The target is a bacterial peptidase A2 domain-containing protein.

Target sequence: MGHIHQPVRLRAGRATTVRMLVDTGATFSVIPRRLARALGIRPRRSVRVRLADGRRVRLGADVAIIQIDGREAPATLLVGDVDEPILGVEALEALGLVVDPRKRRLTPSRPYAVRLGGYR

Starting nanobody, numbered sequentially along the chain: QVQLQESGGGLVQAGGSLRLSCAASGNVPSIYYMGWYRQAPGKEREFVAGIDFDRPYYADSVKGRFTISRDNAKNTVYLQMNSLKPEDTAVYYCAALSTFDIHPYWGQGTQVTVSS

The two are predicted to dock like this:
Amino acid sequence: MGHIHQPVRLRAGRATTVRMLVDTGATFSVIPRRLARALGIRPRRSVRVRLADGRRVRLGADVAIIQIDGREAPATLLVGDVDEPILGVEALEALGLVVDPRKRRLTPSRPYAVRLGGYR
Amino acid sequence: QVQLQESGGGLVQAGGSLRLSCAASGNVPSIYYMGWYRQAPGKEREFVAGIDFDRPYYADSVKGRFTISRDNAKNTVYLQMNSLKPEDTAVYYCAALSTFDIHPYWGQGTQVTVSS
Repeated sequence: MGHIHQPVRLRAGRATTVRMLVDTGATFSVIPRRLARALGIRPRRSVRVRLADGRRVRLGADVAIIQIDGREAPATLLVGDVDEPILGVEALEALGLVVDPRKRRLTPSRPYAVRLGGYR
Repeated sequence: QVQLQESGGGLVQAGGSLRLSCAASGNVPSIYYMGWYRQAPGKEREFVAGIDFDRPYYADSVKGRFTISRDNAKNTVYLQMNSLKPEDTAVYYCAALSTFDIHPYWGQGTQVTVSS
């Protein structure tokens, strides 16, 4: 109910555009191994994560540039066993986006987009 | 906790060059990405360049003109900005991603002004 599938351009060794399921319950974005391979991602570290069923696993992790519309930022991509790519909170924060549940889409985060620098 | 301190901003003529530095302190071993973002008045913050270990990333608007590099011994990232244009005028922010936090760390910013 109310799922958001967001077109996202991912850039690492190679680039591709995919639709990602927005999941505000996920800290990190997760992509399937096939997509990681297509992007030229070779995980340089691992991250311990808690799955929905409570299990803890270690997944390979790399950084890619994530682009949504005119916004782009670095974000962590975990490589895991998912049916579809997942867009997590870390990526949303990096892009300055939040979920608008009424419109069922991503919208700019007011605190992060405009609160830059009191010059002191 | 990670603190980031930018330096190297200033006023420069179009076509000129500047080199920005961002020094990280605190829990530095947890940092796996550092990058530069900029915000011009009335605009949203945008990505400029970043570095993951030794792999650099650039926005299309700066590719070929800007070079990012990292000195791991000093925990410092540099942004060499060449062929500067008035459109590059902005406050430049350093950011870091850490294994312990889901939010990026941000510096306080350094002003770059490119006059025609």

All structures and binding changes here come from a computational model, not from measurements.

## Candidate 1: Y57W/H103D

Problem: In which direction does Y57W/H103D shift the starting nanobody's predicted affinity?

Solution: Downward. In the starting design, our current lead, CDR2 residue Tyr57 hydrogen-bonds to the backbone of target Val63 and packs against Val63 and Ile65. His103, in CDR3, rests on target Glu93. The variant has no reliable pose. Tryptophan may fit poorly, or aspartate may repel Glu93, but the effects cannot be separated.

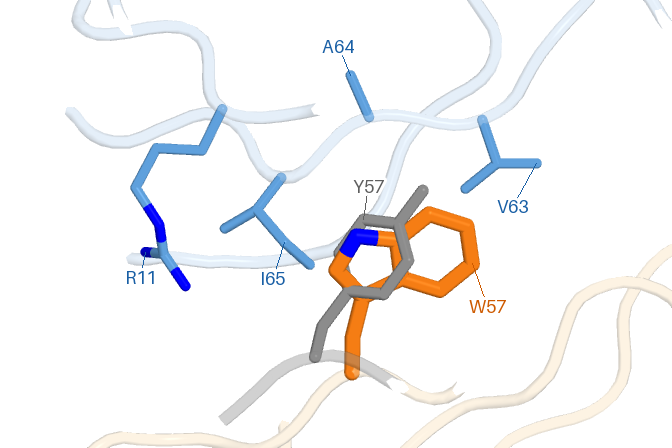
Y57W near target Arg11, Val63 and Ile65, with the old side chain gray, the new one orange and target residues blue. Only one of the repeated predictions is pictured each time, with dashes for its possible hydrogen bonds; the description keeps to bonds found in a majority of the models.

## Candidate 2: Y57D

Problem: If the current lead acquires Y57D alone, which way does modelled binding move?

Solution: Downward, and the model cannot place the binder with confidence. Aspartate is short and charged, so it probably cannot cover the hydrophobic target residues Val63 and Ile65 as the tyrosine ring does.

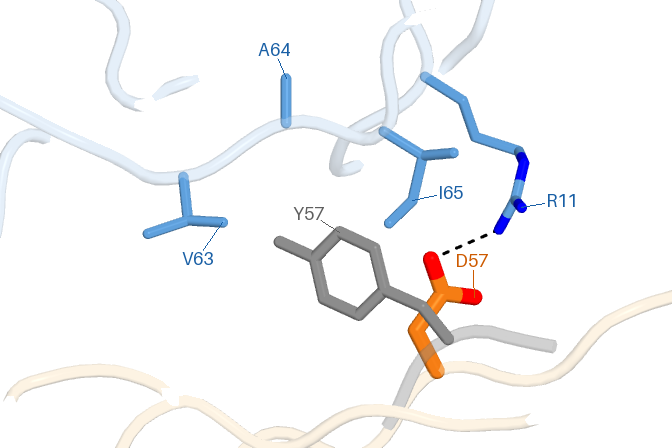
Y57D beside target Val63, Ala64 and Ile65.

## Candidate 3: R55Y

Problem: Imagine a binder differing from the current lead only by R55Y. How does its predicted affinity compare?

Solution: It is lower. Arg55, in CDR2, forms a salt bridge with target Asp62 and a hydrogen bond to the Val63 backbone, despite lying near the positive Arg44. No dependable pose emerges with tyrosine, which lacks the charge to pair with Asp62.

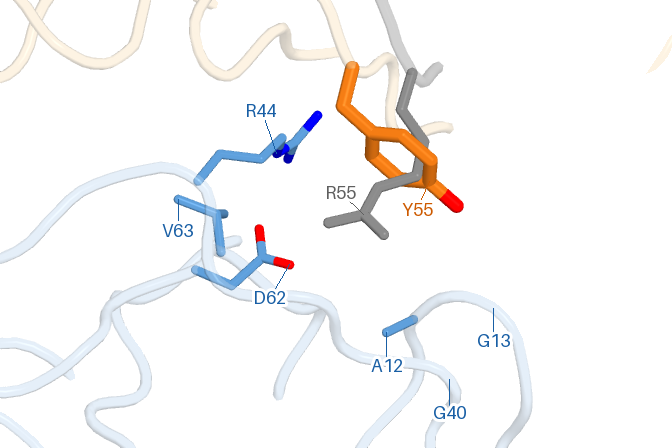
R55Y near target Arg44, Asp62 and Val63.

## Candidate 4: L97Q

Problem: Does L97Q improve computed binding?

Solution: No, it is a regression, and the pose is uncertain. Leu97, in CDR3, only grazes target Pro74 and Glu90, so its contacts explain little. A hydrophobic side chain here may help support the binder's own loop.

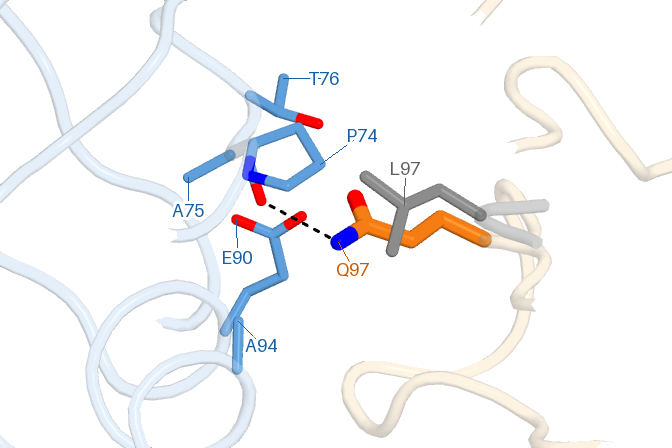
L97Q near target Pro74, Thr76 and Glu90.

## Candidate 5: R55A

Problem: Is R55A a predicted gain or loss for binding?

Solution: Seemingly a loss, with no trustworthy pose. Alanine cannot reproduce arginine's bonds to target Asp62 and Val63. Since both a small residue and a large ring fare worse, crowding alone is an unlikely explanation.

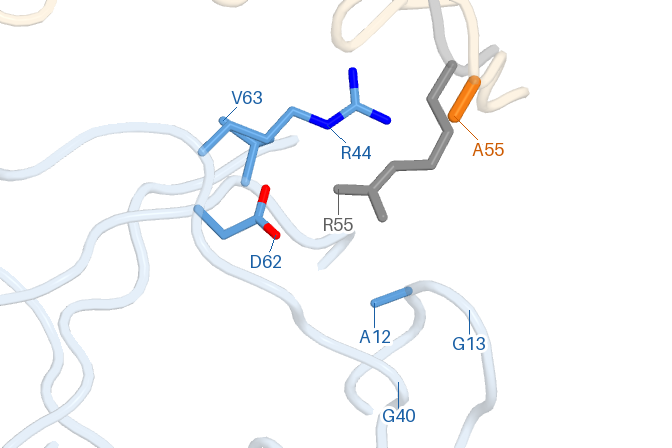
R55A with target Arg44, Asp62 and Val63.

## Candidate 6: R55G

Problem: Is R55G predicted to bind better than, worse than or the same as the current lead?

Solution: Worse, and the binder's placement is unresolved. Glycine offers no side chain to target Asp62 and may loosen CDR2. Removing the like charge near target Arg44 apparently does not compensate.

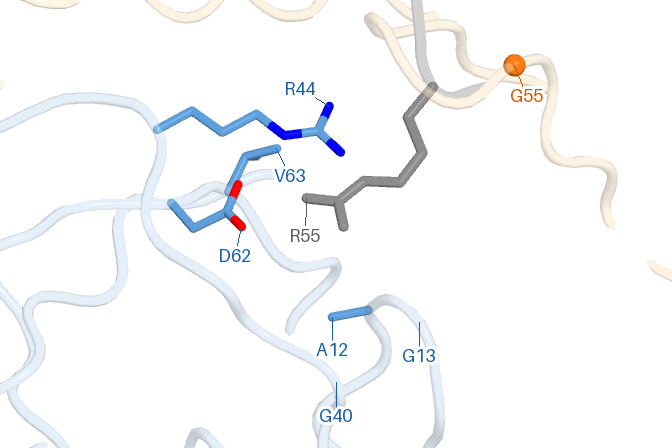
R55G near target Ala12, Arg44 and Asp62.

## Candidate 7: Y57I/H103Y

Problem: In which direction does Y57I/H103Y shift predicted affinity?

Solution: Neither; it stays about level, so the current lead is kept. The pose shifts, and Ile57 lies against target Arg11 instead of Val63 and Ile65. Tyr103 rests on target Glu93, as histidine did.

Binder Phe47 leaves target Pro74 but gains a backbone hydrogen bond to Glu72. Binder Asp60 pairs with Arg11, and Leu97 reaches Val63. These new contacts may offset the lost ones, making Tyr57 replaceable in this combination.

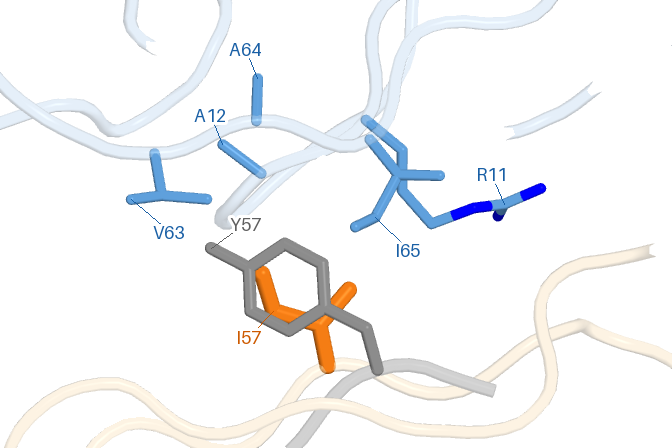
Y57I among target Arg11, Val63 and Ile65.

## Candidate 8: F53D

Problem: Suppose the current lead acquires F53D. Where does modelled binding go?

Solution: Probably nowhere, and the mutation is not kept. Phe53, in CDR2, packs against target Arg44, whereas Asp53 forms a salt bridge with neighbouring Arg45. Arginine offers both a flat surface and a charge, and the two interactions seem to be of similar value here.

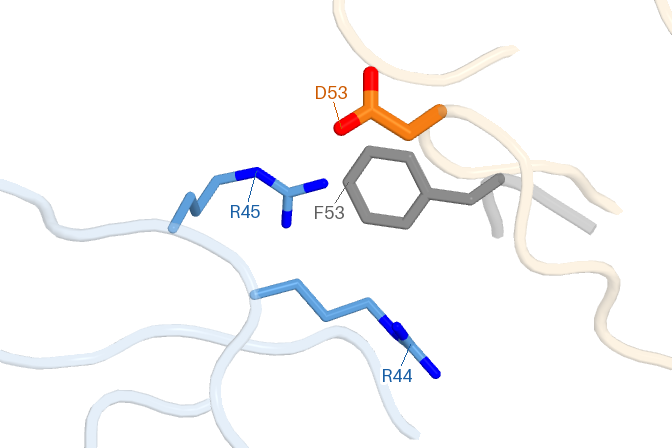
F53D beside target Arg44 and Arg45.

## Candidate 9: R55G/Y57I

Problem: Picture the current lead with only R55G/Y57I added. How does its expected affinity compare?

Solution: It is lower, with no convincing pose. The pair replaces two CDR2 residues that hydrogen-bond to the backbone of target Val63, along with the charge facing Asp62. R55G is unfavorable alone, and Ile57 does not rescue it.

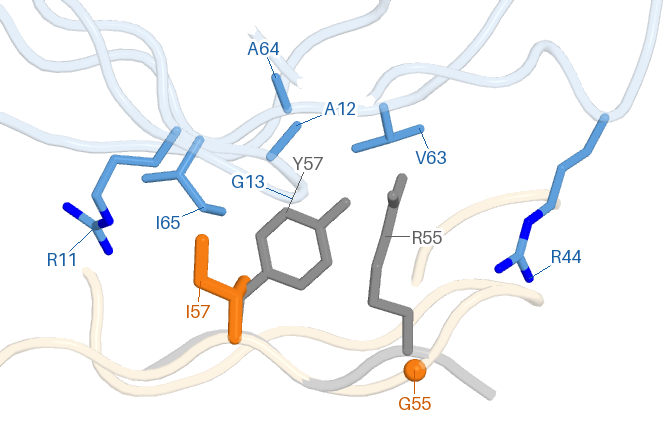
R55G/Y57I laid onto the earlier pose, near target Arg11, Arg44, Val63 and Ile65.

## Candidate 10: I31N/F53W

Problem: Is I31N/F53W an improvement in predicted binding?

Solution: Yes, and it becomes the current lead. In CDR1, Ile31 has no consistent target contact, while Asn31 brushes target Arg45. Trp53 packs on target Arg44 as phenylalanine did. Meanwhile, binder Tyr32 loses its packing on Arg45 and Val63 and its hydrogen bond to Thr76.

A broader ring may cover arginine better, and asparagine may suit an exposed site. However, the contacts do not clearly explain the gain, and neither mutation can be credited alone.

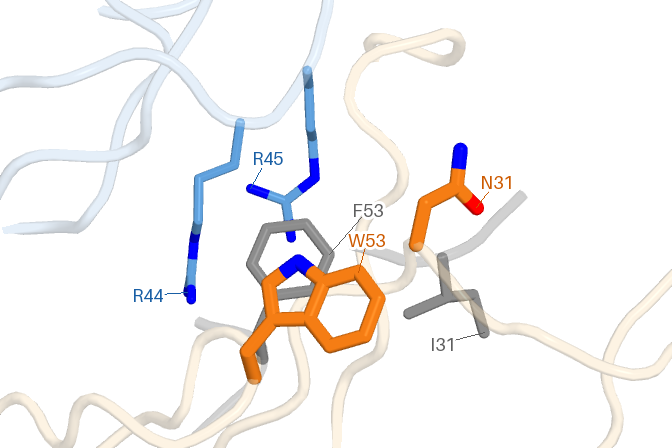
I31N/F53W next to target Arg44 and Arg45.

## Candidate 11: D52P/R55G

Problem: Would you call D52P/R55G a gain or a loss in computed binding?

Solution: A large loss, leaving the pose in doubt. In the current lead, CDR2 residue Asp52 forms a salt bridge with target Arg45 and touches Val63, though it lies near the negative Asp62. Arg55 here rests against target Ala12. The pair removes both charges, and proline and glycine could also reshape the loop.

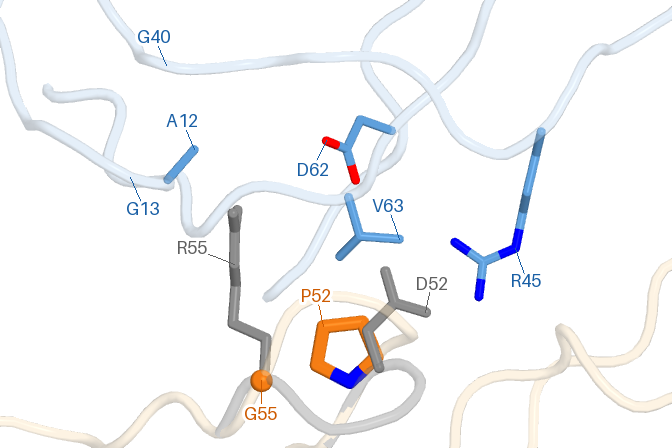
D52P/R55G laid onto the earlier pose, near target Ala12, Arg45, Asp62 and Val63.

## Candidate 12: D54N/A59L

Problem: Is modelled binding better, worse or the same with D54N/A59L?

Solution: Far worse, and no pose is well supported. Both positions lie in CDR2. Asp54 forms a salt bridge with target Arg44, which neutral asparagine cannot preserve. Ala59 only skims target Glu72, where leucine might be too bulky. Either mutation could be responsible.

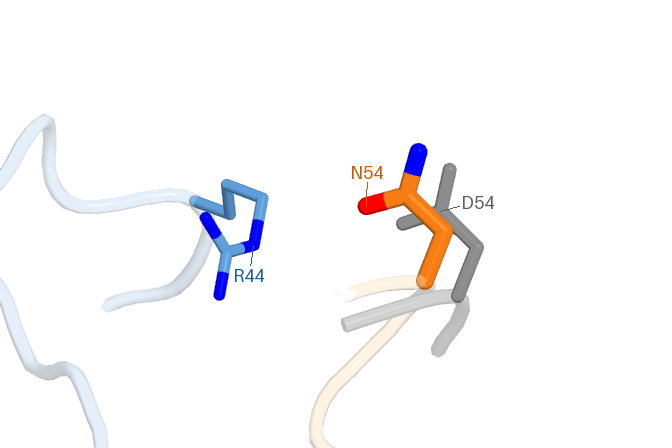
D54N beside target Arg44.

## Candidate 13: N31I/T99L

Problem: Which way does N31I/T99L move predicted affinity?

Solution: Downward, without a reliable pose. Asn31 lightly touches target Arg45, and CDR3 residue Thr99 packs against the same arginine. Restoring Ile31 may undo part of the earlier gain, or leucine may fit less well than threonine. This pair cannot tell us which.

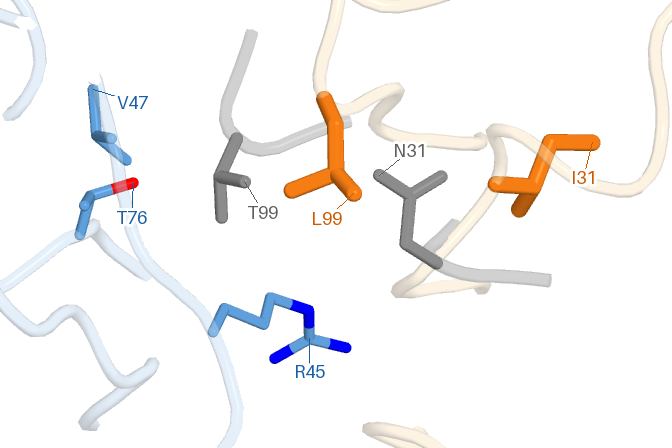
N31I/T99L laid onto the earlier pose, by target Arg45, Val47 and Thr76.

## Candidate 14: Y33V

Problem: If the current lead takes on Y33V, which way does computed binding move?

Solution: Upward, so Y33V joins the current lead. Tyr33, in CDR1, packs against target Val63 and Pro74, whereas valine makes only slight contact with Val63. Elsewhere, binder Ala59 settles against target Glu72 and Phe100 against Val47, while Ile102 leaves Phe28. Removing the large ring plausibly lets the neighbouring loops fit better, outweighing the local loss.

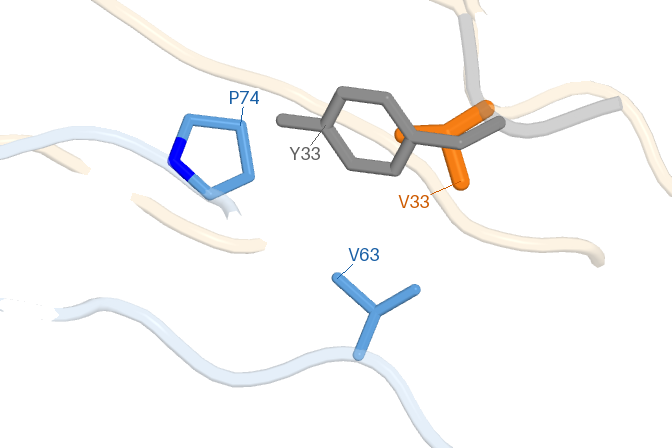
Y33V near target Val63 and Pro74.

## Candidate 15: A59T/T99I

Problem: Imagine adding only A59T/T99I to the current lead. How does predicted affinity compare?

Solution: It is comparable, and neither mutation is kept. Ile99 retains threonine's packing on target Arg45 and adds Thr76. Thr59 merely brushes target Arg11 and Glu72, in place of alanine's firmer contact with Glu72. The pose shifts, and binder Asp60 loses its backbone hydrogen bond to Glu72. The gains and losses may cancel.

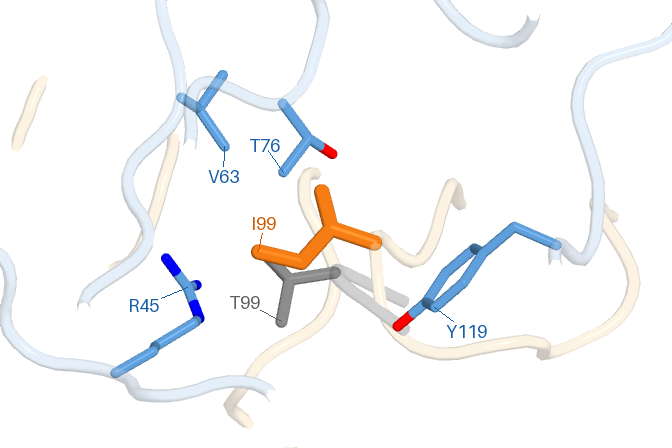
T99I near target Arg45, Val63 and Thr76.

## Candidate 16: D101P

Problem: Does D101P improve modelled binding?

Solution: Yes, by a large margin, and this becomes the current lead. Asp101, in CDR3, has no lasting target contact, but Pro101 packs against target Phe28 and the helix residue Glu90. Next door, binder Phe100 gains contacts with Ala61, Asp62 and Val63 on a target strand.

Proline restricts the backbone and may hold CDR3 in a shape that presents Phe100 well. It also removes a negative charge that could be unwelcome near Glu90.

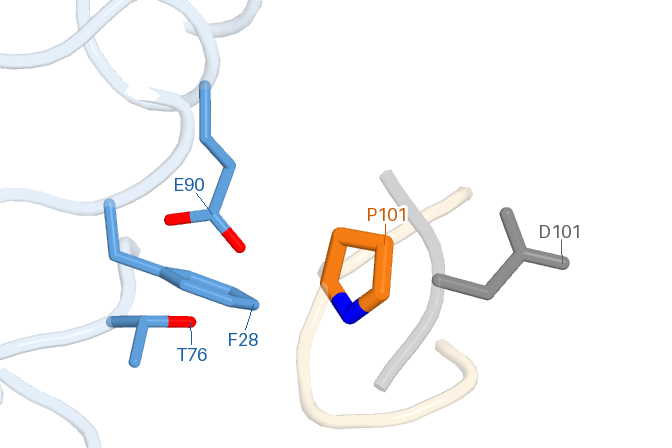
D101P with target Phe28, Thr76 and Glu90.

## Candidate 17: R55Q

Problem: Is R55Q a gain or a loss for expected binding?

Solution: Seemingly a large loss, and the model finds no dependable pose. In the current lead, Arg55 pairs with target Asp62 while lying near Arg44. Glutamine is long and polar but neutral. Together with the tyrosine, alanine and glycine results, this suggests that arginine's charge or reach matters.

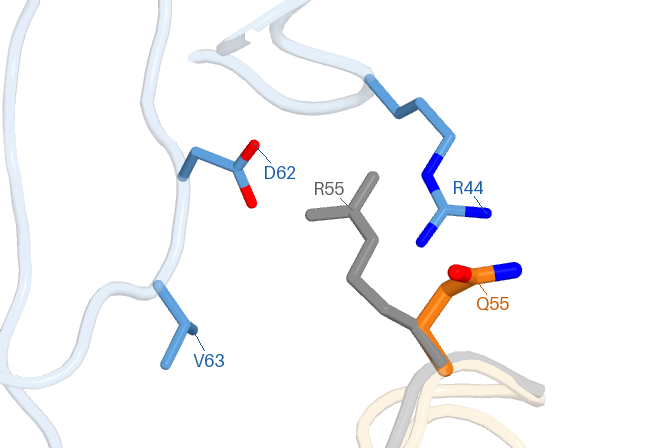
R55Q laid onto the earlier pose, near target Arg44, Asp62 and Val63.

## Candidate 18: D52F

Problem: Is D52F better than, worse than or the same as the current lead in predicted binding?

Solution: Far worse. Phe52 packs against target Val63 but gives up aspartate's salt bridge with Arg45. The pose shifts, breaking binder Asn31's backbone hydrogen bond to Arg45, Asp60's salt bridge with Arg11 and Phe100's packing on Val63. Despite lying near target Asp62, aspartate seems to help keep the interface aligned.

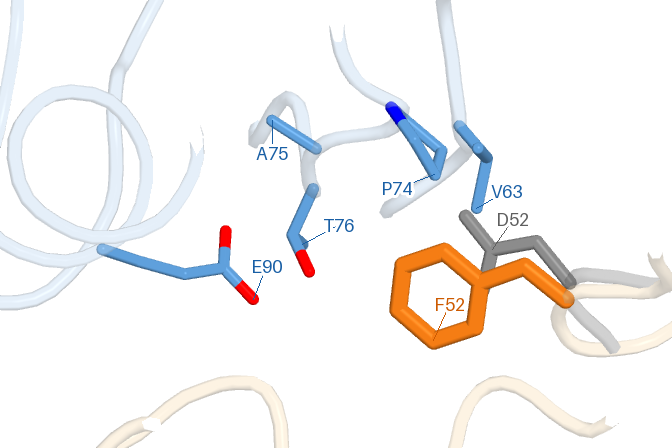
D52F with the old binder laid onto the new pose, near target Val63, Pro74 and Thr76.

## What this target wants from a binder

The best design carries I31N/Y33V/F53W/D101P. It has a confidently modelled interface and is predicted to bind far better than the starting nanobody.

Final sequence: QVQLQESGGGLVQAGGSLRLSCAASGNVPSNYVMGWYRQAPGKEREFVAGIDWDRPYYADSVKGRFTISRDNAKNTVYLQMNSLKPEDTAVYYCAALSTFPIHPYWGQGTQVTVSS

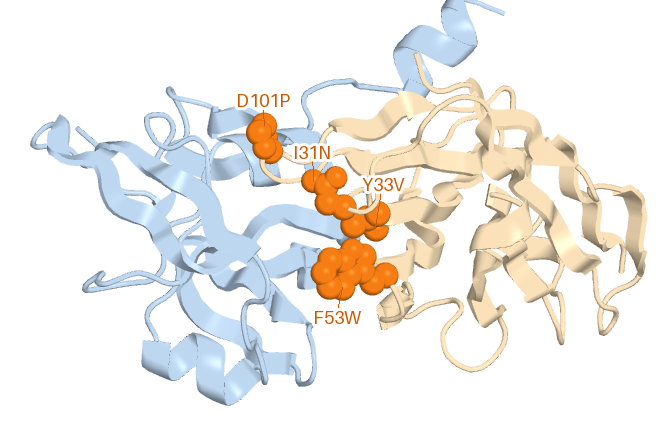
The final complex, with the target pale blue, the binder pale orange and side chains that differ from the start as orange spheres.

The predictions favor hydrophobic cover across the target's strands. Binder Phe47 lies on Ile65, Ala73 and Pro74, Tyr57 on Val63 and Ile65, and Leu97 on Pro74. In CDR3, Phe100 spans a broad patch including Phe28, Val47, Val63 and Thr76, while Pro101 and Ile102 meet Glu90. Proline at 101 and the smaller valine at 33 are each favored, apparently in part by helping other residues fit.

Around this patch, the predictions favor complementary charges. Binder Asp52 pairs with target Arg45, Asp54 with Arg44 and Arg55 with Asp62, while framework residues Glu44 and Asp60 meet Arg71 and Arg9/Arg11, respectively. Trp53 on Arg44 and Asn31 beside Arg45 are favored as a pair.

The predictions argue against replacing Arg55 with a neutral residue, trading Asp52 for a bulky ring, or placing aspartate at 57 or glutamine at 97. They also caution against neutralizing Asp54, though that change is tested only in combination. A nearby like charge is not enough reason to remove a residue that also makes a salt bridge.